# Minibinder mutants against a Mycoplasmopsis cynos HNH nuclease domain-containing protein

The target is an HNH nuclease domain-containing protein from Mycoplasmopsis cynos.

Target sequence: MMDKNKVWASVKSNQNGNKKRDFAGRIMDKSAYGDPNSEFCWNIDHILPVSCGGKDELENFIAVHCETNTEKANKFPHFKANNKSFEIRRSNKGFNKYEIVRIK

Starting binder sequence: MSEHVREIARHLRELLAAMGLDESKYIEFELEADPNDPAWLYVRMAFALTNRAGRAYRLYYTAYYNIKEGGLSARQIAEQIAAHVREDQEEAQ

The predicted pose of the binder on its target:
């Protein structure tokens, strides 16, 4: 089972407590995990989509606002979310690892 | 750009230089207040580096920081950013 607390903790932020922003800038609330009625809904998704070879492992998981997740979908290598453009690129942190990078 | 954001950037450049990430390494260095919520600062940086095996690589760093909550100074915010970059730098080596 995926550890949502570890995925939440991986989001870089100087805010303590329950609110963080996803990579597209949307505010997530830790307590709103999977809550479609919350404006701060967040879920865990794959950085590299499974349909593109993404693995079910912690290094390929991100915490993402539910709306951002819908906008990202299974798109690769480019997608738009929250009026921003992104690319899924290979990471230098290991073989077959990926990261999301904002592009203009 | 507000003076607070400019001071964060100034302190951050000094801290990055002390970590070996001087301006000669910069591919990108942007701090942008969110136009819809200026309490939030978007940080986008990229550095051209060499790993322990001598191979060139790029270190990308993006994150959002609250620059008004908690009464943090520009230096304290820059220190938090630099600490997170250091973690990523160490993980990549």
């Amino acid at each position: 089972m995926m550890d949502k607390n570890k995925v939440w903790a991986s989001v870089k932020s100087n805010q303590n407590g329950n609110k963080k922003r996803d990579f597209a800038g949307r505010i997530m609330d830790k307590s709103a995990y999977g809550d479609p009625n919350s404006e701060f809904c967040w879920n865990i998704d794959h950085i590299l989509p499974v349909s593109c070879g993404g693995k079910d492992e912690l290094e390929n998981f991100i915490a993402v606002h539910c709306e951002t997740n819908t906008e990202k979908a299974n798109k690769f290598p480019h997608f738009k979310a929250n009026n921003k453009s992104f690319e899924i690129r290979r990471s230098n942190k290991g073989f077959n690892k990926y990261e999301i990078v904002r592009i203009k | 750009m507000s003076e607070h954001v400019r001071e964060i950037a100034r302190h951050l450049r000094e801290l990055l230089a002390a970590m070996g990430l001087d301006e000669s390494k910069y591919i990108e260095f942007e701090l942008e207040a969110d136009p819809n919520d200026p309490a939030w600062l978007y940080v986008r940086m990229a550095f051209a580096l060499t790993n322990r095996a001598g191979r060139a690589y790029r270190l990308y760093y993006t994150a959002y920081y609250n620059i008004k909550e908690g009464g943090l100074s520009a230096r304290q915010i820059a220190e938090q950013i630099a600490a997170h970059v250091r973690e990523d730098q160490e993980e990549a080596q």

Every structure and outcome below reflects a computed prediction of the interface, and none comes from an experiment.

## 1. Mutant Y42N/Y65A

Together, Y42N and Y65A are expected to hurt the starting design, which remains the running best. Binder Y65, on strand 3, rests against target N14, while Y42, on strand 2, only grazes target R102. With both rings removed, the complex cannot be modelled reliably. Lost packing on N14 is a plausible cause, but neither mutation is tested alone.

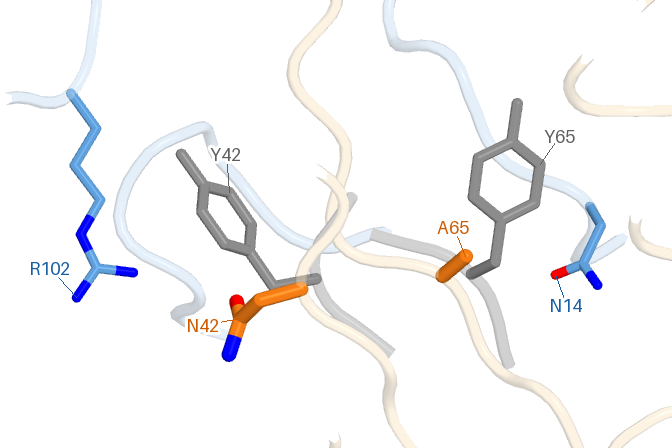
Y65A and Y42N are overlaid on the earlier design's pose, with old side chains in gray, new ones in orange, and target N14 and R102 in blue. Only one of the repeated predictions is pictured each time, with dashes for its possible hydrogen bonds; the discussion ignores those that don't recur across predictions.

## 2. Mutant Y61W/Y65H

Combining Y61W with Y65H is also expected to hurt. Binder Y61 has only marginal contact with target K12, and Y65 lies against target N14. The mutant's placement is uncertain, so the cost could come from the bulkier tryptophan, the smaller and more polar histidine, or both.

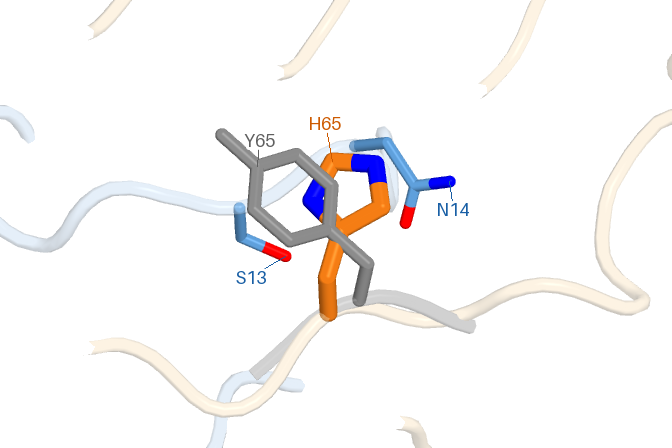
Y65H is overlaid on the earlier design's pose beside target S13 and N14.

## 3. Mutant Y64L

The single mutation Y64L is expected to hurt. On binder strand 3, Y64 covers target R21, A24 and G25, whereas the leucine mutant has no dependable binding geometry. A broad, flat ring probably fits this patch of arginine and small residues better than a branched aliphatic group does.

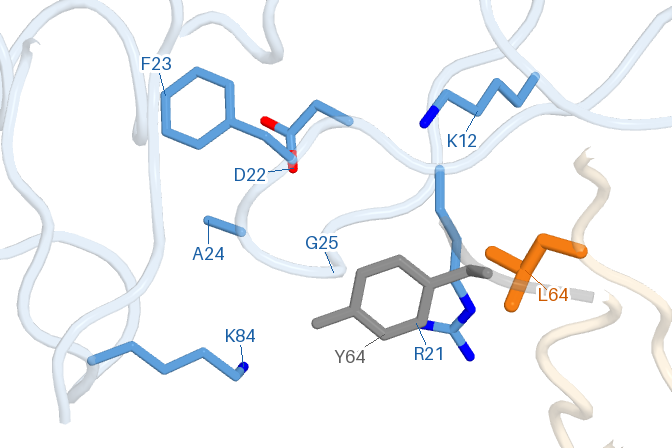
Y64L is shown with target K12, R21 through G25, and K84.

## 4. Mutant Y42W/E91R

Introducing Y42W and E91R is expected to hurt. Binder Y42 and E91, the latter on helix 2, sit just within reach of target R102 and K93, respectively. The mutant cannot be placed with confidence. Arginine may repel the nearby lysine, and tryptophan adds bulk without complementing the charge of R102, but these effects cannot be separated.

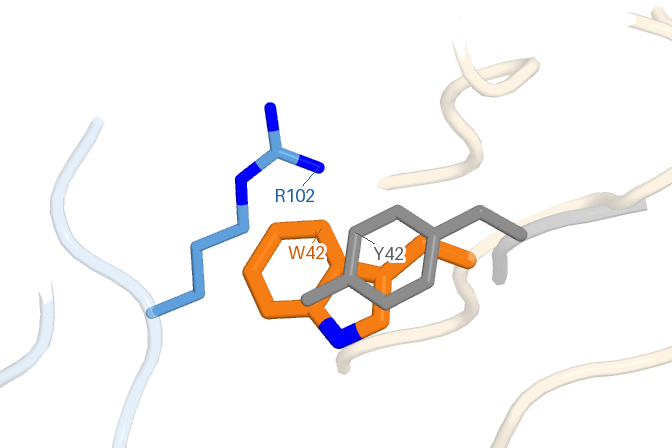
Y42W is shown beside target R102.

## 5. Mutant Y42E

Y42E is expected to help, and this mutant becomes the running best. Where the tyrosine hardly reaches target R102, glutamate forms a salt bridge with it. Binder Y64 also gains packing against target F23. The likely benefit is that a marginal contact becomes a complementary charge pair, which neither asparagine nor tryptophan can supply.

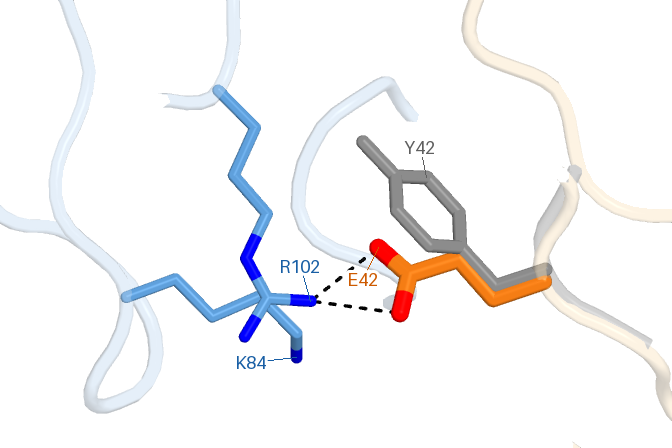
Y42E is shown with target K84 and R102.

## 6. Mutant H84E/A92E

Added to the new running best, H84E and A92E are expected to hurt. On binder helix 2, E84 lies against target K12 as the histidine does, and E92 makes fuller contact with target N92 and K93 than alanine. Neither glutamate forms a salt bridge, and binder Q80 loses its hydrogen bond to target N14. These changes do not clearly explain the decline.

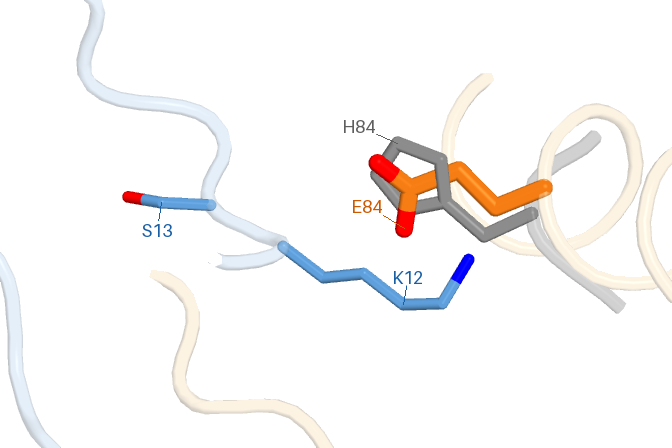
H84E is shown with target K12 and S13.

## 7. Mutant Y64E

Y64E is expected to hurt severely. In the running best, binder Y64 spans target R21, F23, A24 and G25; with glutamate, no reliable arrangement of the complex emerges. Although an acid could in principle pair with R21, this patch appears to depend on aromatic surface, consistent with the leucine result.

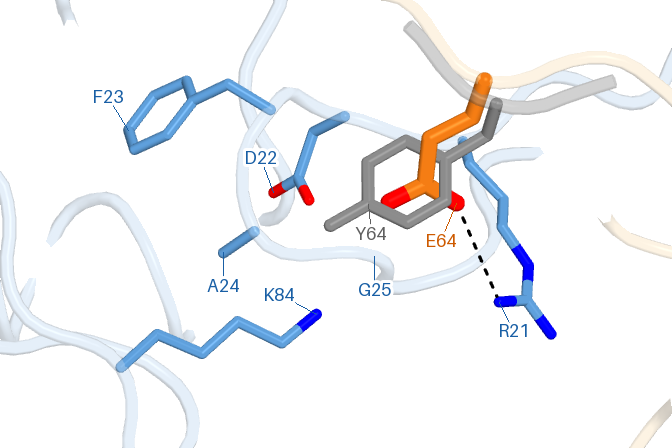
Y64E is shown with target R21 through G25 and K84.

## 8. Mutant Y60N/T62H

The pair Y60N and T62H is expected to help, and both mutations are carried forward. On binder strand 3, Y60 hydrogen-bonds to target R89 and lies against R89 and V101, whereas N60 contacts and hydrogen-bonds to target E99. Binder T62 has no consistent partner, but H62 reaches target F23.

Elsewhere, binder W40 gains contact with target Q15, and binder Y64 loses contact with target A24. The histidine ring meeting F23 is a plausible source of the gain, though this mutant does not isolate it.

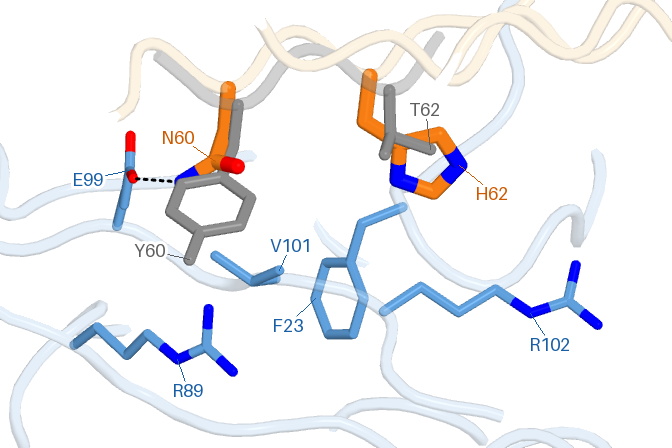
Y60N and T62H are shown with target F23, R89, E99, V101 and R102.

## 9. Mutant R44L/Y64W

R44L and Y64W are jointly expected to help, and both enter the running best. Binder R44, on strand 2, holds a positive charge close to target R102. Leucine removes that charge while packing against both R102 and K104, and binder E30 and E32 now form salt bridges with target K104.

Binder W64 keeps the tyrosine's packing on target R21 and G25 and its hydrogen bond to the F23 backbone, though not its F23 packing or its bond to the G25 backbone. Binder L59 gains contact with target K93, while binder N66 loses its packing on target Q15. Relieved repulsion and a larger ring may each contribute.

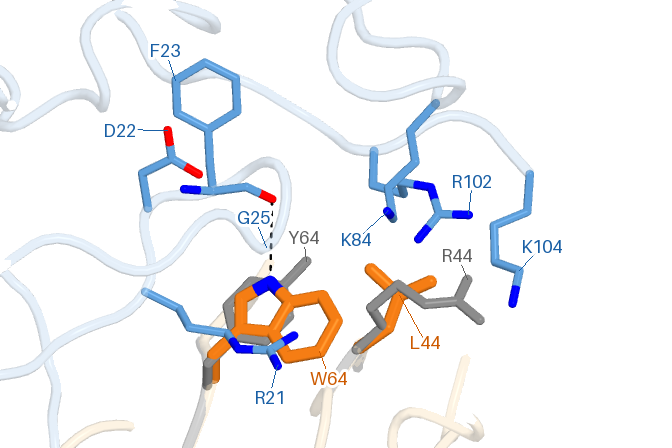
Y64W and R44L are shown with target R21, D22, F23, G25, K84, R102 and K104.

## 10. Mutant D34Y/E91Y

Making both D34Y and E91Y is expected to hurt greatly. Binder loop residue D34 forms a salt bridge with target R21, which tyrosine replaces with packing alone. Binder E91 rests on target K93, whereas Y91 merely brushes that loop. Binder W40 and H62 also lose contact with target K20 and F23, respectively, although W64 gains target K84. The lost charge pair is a likely contributor, but the mutations are not separated.

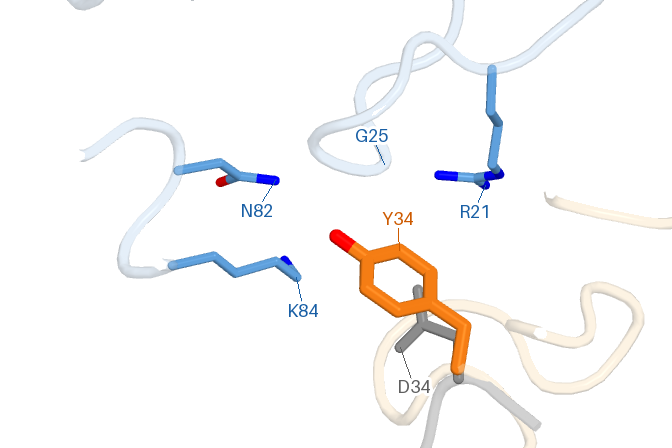
D34Y is shown with target R21, G25, N82 and K84.

## 11. Mutant D88E/E91S

D88E with E91S is expected to make little difference, and the running best is unchanged. Binder E88 preserves the aspartate's salt bridges to target K12 and K93, and S91 still touches K93. Binder E87 gains a salt bridge to K12, while binder residues 59 and 88 no longer pack against K93. Position 88 thus seems to accept either acid, and position 91 appears not to need a charge.

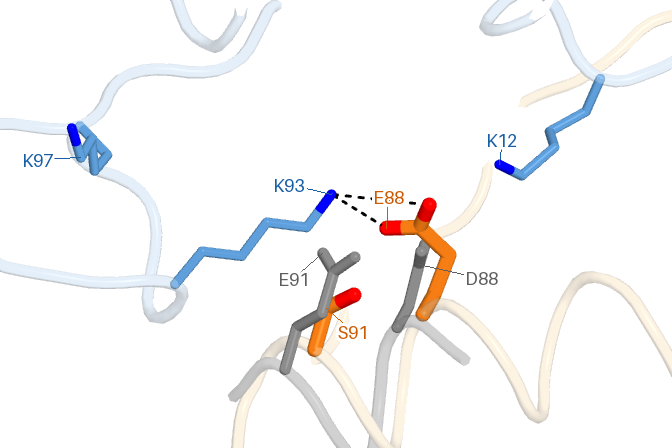
D88E and E91S are shown with target K12, K93 and K97.

## 12. Mutant D37Y/H62L

The combination of D37Y and H62L is expected to hurt badly. It replaces binder D37, another salt-bridge partner of target R21, and binder H62, which lies against target F23. The resulting complex is too uncertain for contacts to be assigned. The parallel with mutant 10 suggests that R21 favors acidic partners, although both mutants carry a second mutation.

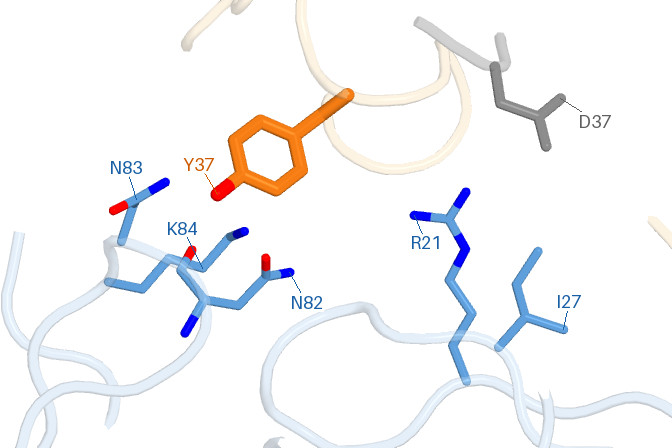
D37Y is overlaid on the earlier design's pose near target R21, I27, N82, N83 and K84.

## 13. Mutant Q80I

On its own, Q80I is expected to help, and it joins the running best. Both glutamine and isoleucine pack against target N14 from binder helix 2. With isoleucine, binder L72 also meets N14, and binder A63 reaches target K12. The branched hydrophobic side chain may let this target loop settle more closely against the binder.

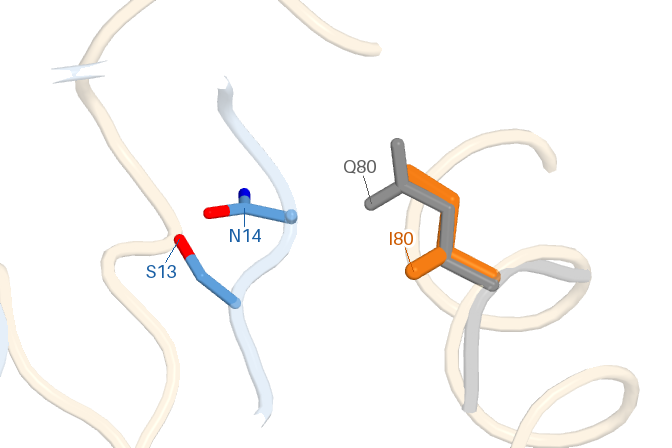
Q80I is shown with target S13 and N14.

## 14. Mutant W64E

W64E is expected to hurt by a wide margin. In the running best, binder W64 covers target R21, F23, G25 and K84 and hydrogen-bonds to the F23 backbone. Glutamate forms salt bridges with R21 and K84, but loses the backbone bond and all packing except on R21. These charge pairs apparently cannot replace a broad ring, in agreement with Y64E.

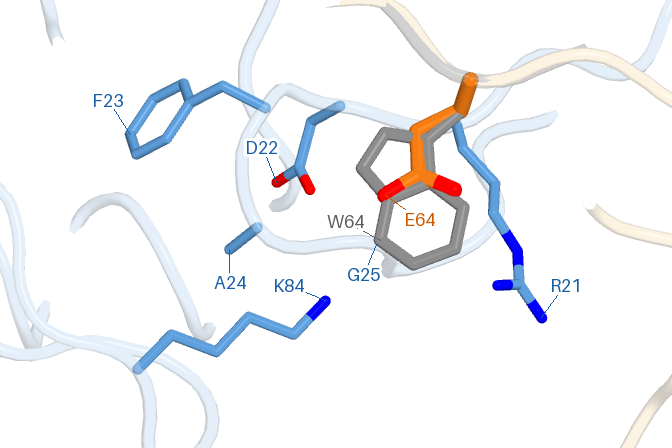
W64E is shown with target R21 through G25 and K84.

## 15. Mutant N60Y

The reversion N60Y is expected neither to help nor to hurt, so N60 stays. Both residues make a backbone hydrogen bond to target K93. Tyrosine trades the hydrogen bond to target E99 for packing on E99 and V101 and a bond to the R102 backbone, while binder E91 gains contact with K93. The even exchange hints that T62H matters more than Y60N in mutant 8, though the surrounding sequence now differs.

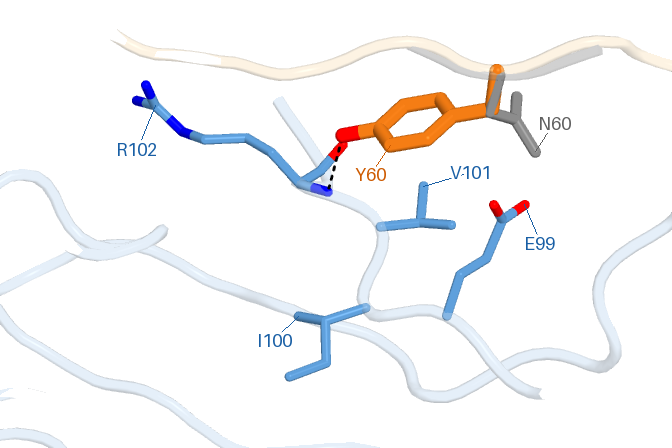
N60Y is shown with target E99, I100, V101 and R102.

## 16. Mutant Y61F/H62N

From Y61F and H62N, essentially no change is expected, and neither is kept. Binder F61 sits more fully against target K12 than the tyrosine does. Binder N62 gives up target F23 and only skims R102, and binder W64 loses its bond to the F23 backbone. Gains and losses may cancel, or the histidine's contact may be dispensable here.

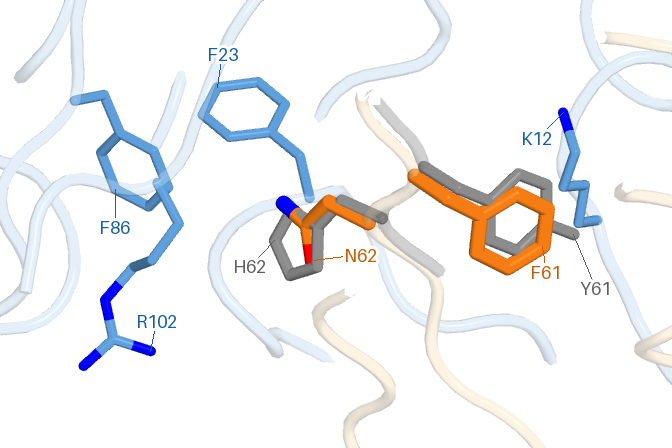
H62N and Y61F are shown with target K12, F23, F86 and R102.

## The final design and the target's preferences

The best design overall is mutant 13, which carries Y42E, R44L, Y60N, T62H, Y64W and Q80I. It is predicted to be far better than the start, and its interface is modelled with confidence.

Final binder sequence: MSEHVREIARHLRELLAAMGLDESKYIEFELEADPNDPAWLEVLMAFALTNRAGRAYRLNYHAWYNIKEGGLSARQIAEIIAAHVREDQEEAQ

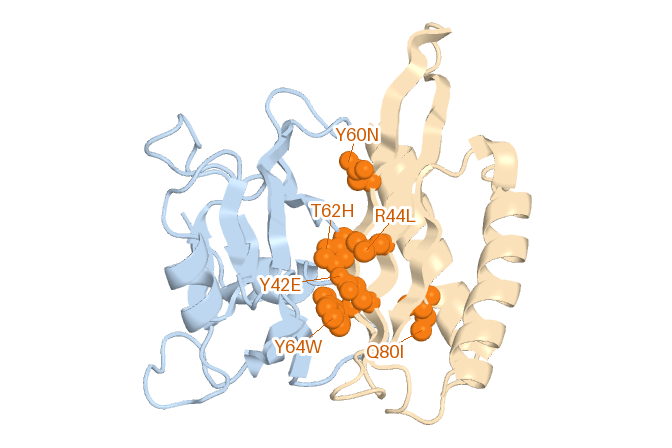
The whole final complex is shown with the target in pale blue, the binder in pale orange, and side chains that differ from the start as orange spheres.

The predictions favor a binder that meets this basic surface with well-placed acids: D34 and D37 for target R21, E42 for target R102, E30 and E32 for target K104, and either acid at position 88 for target K12 and K93. Of these, only E42 is supported by a single mutation.

They also favor a large aromatic residue at binder position 64, over target R21, F23 and G25, and hydrophobic isoleucine at position 80, which joins binder Y65 and L72 around target N14. Leucine at position 44 and histidine at position 62 fit well, on evidence from paired mutations only, while position 60 accepts asparagine or tyrosine.

The predictions argue most clearly against leucine or glutamate at binder position 64, even when glutamate makes salt bridges. More tentatively, they disfavor replacing binder Y65 or the acids around target R21, placing positive charge beside target R102 or K93, and adding acids merely because a target lysine is nearby.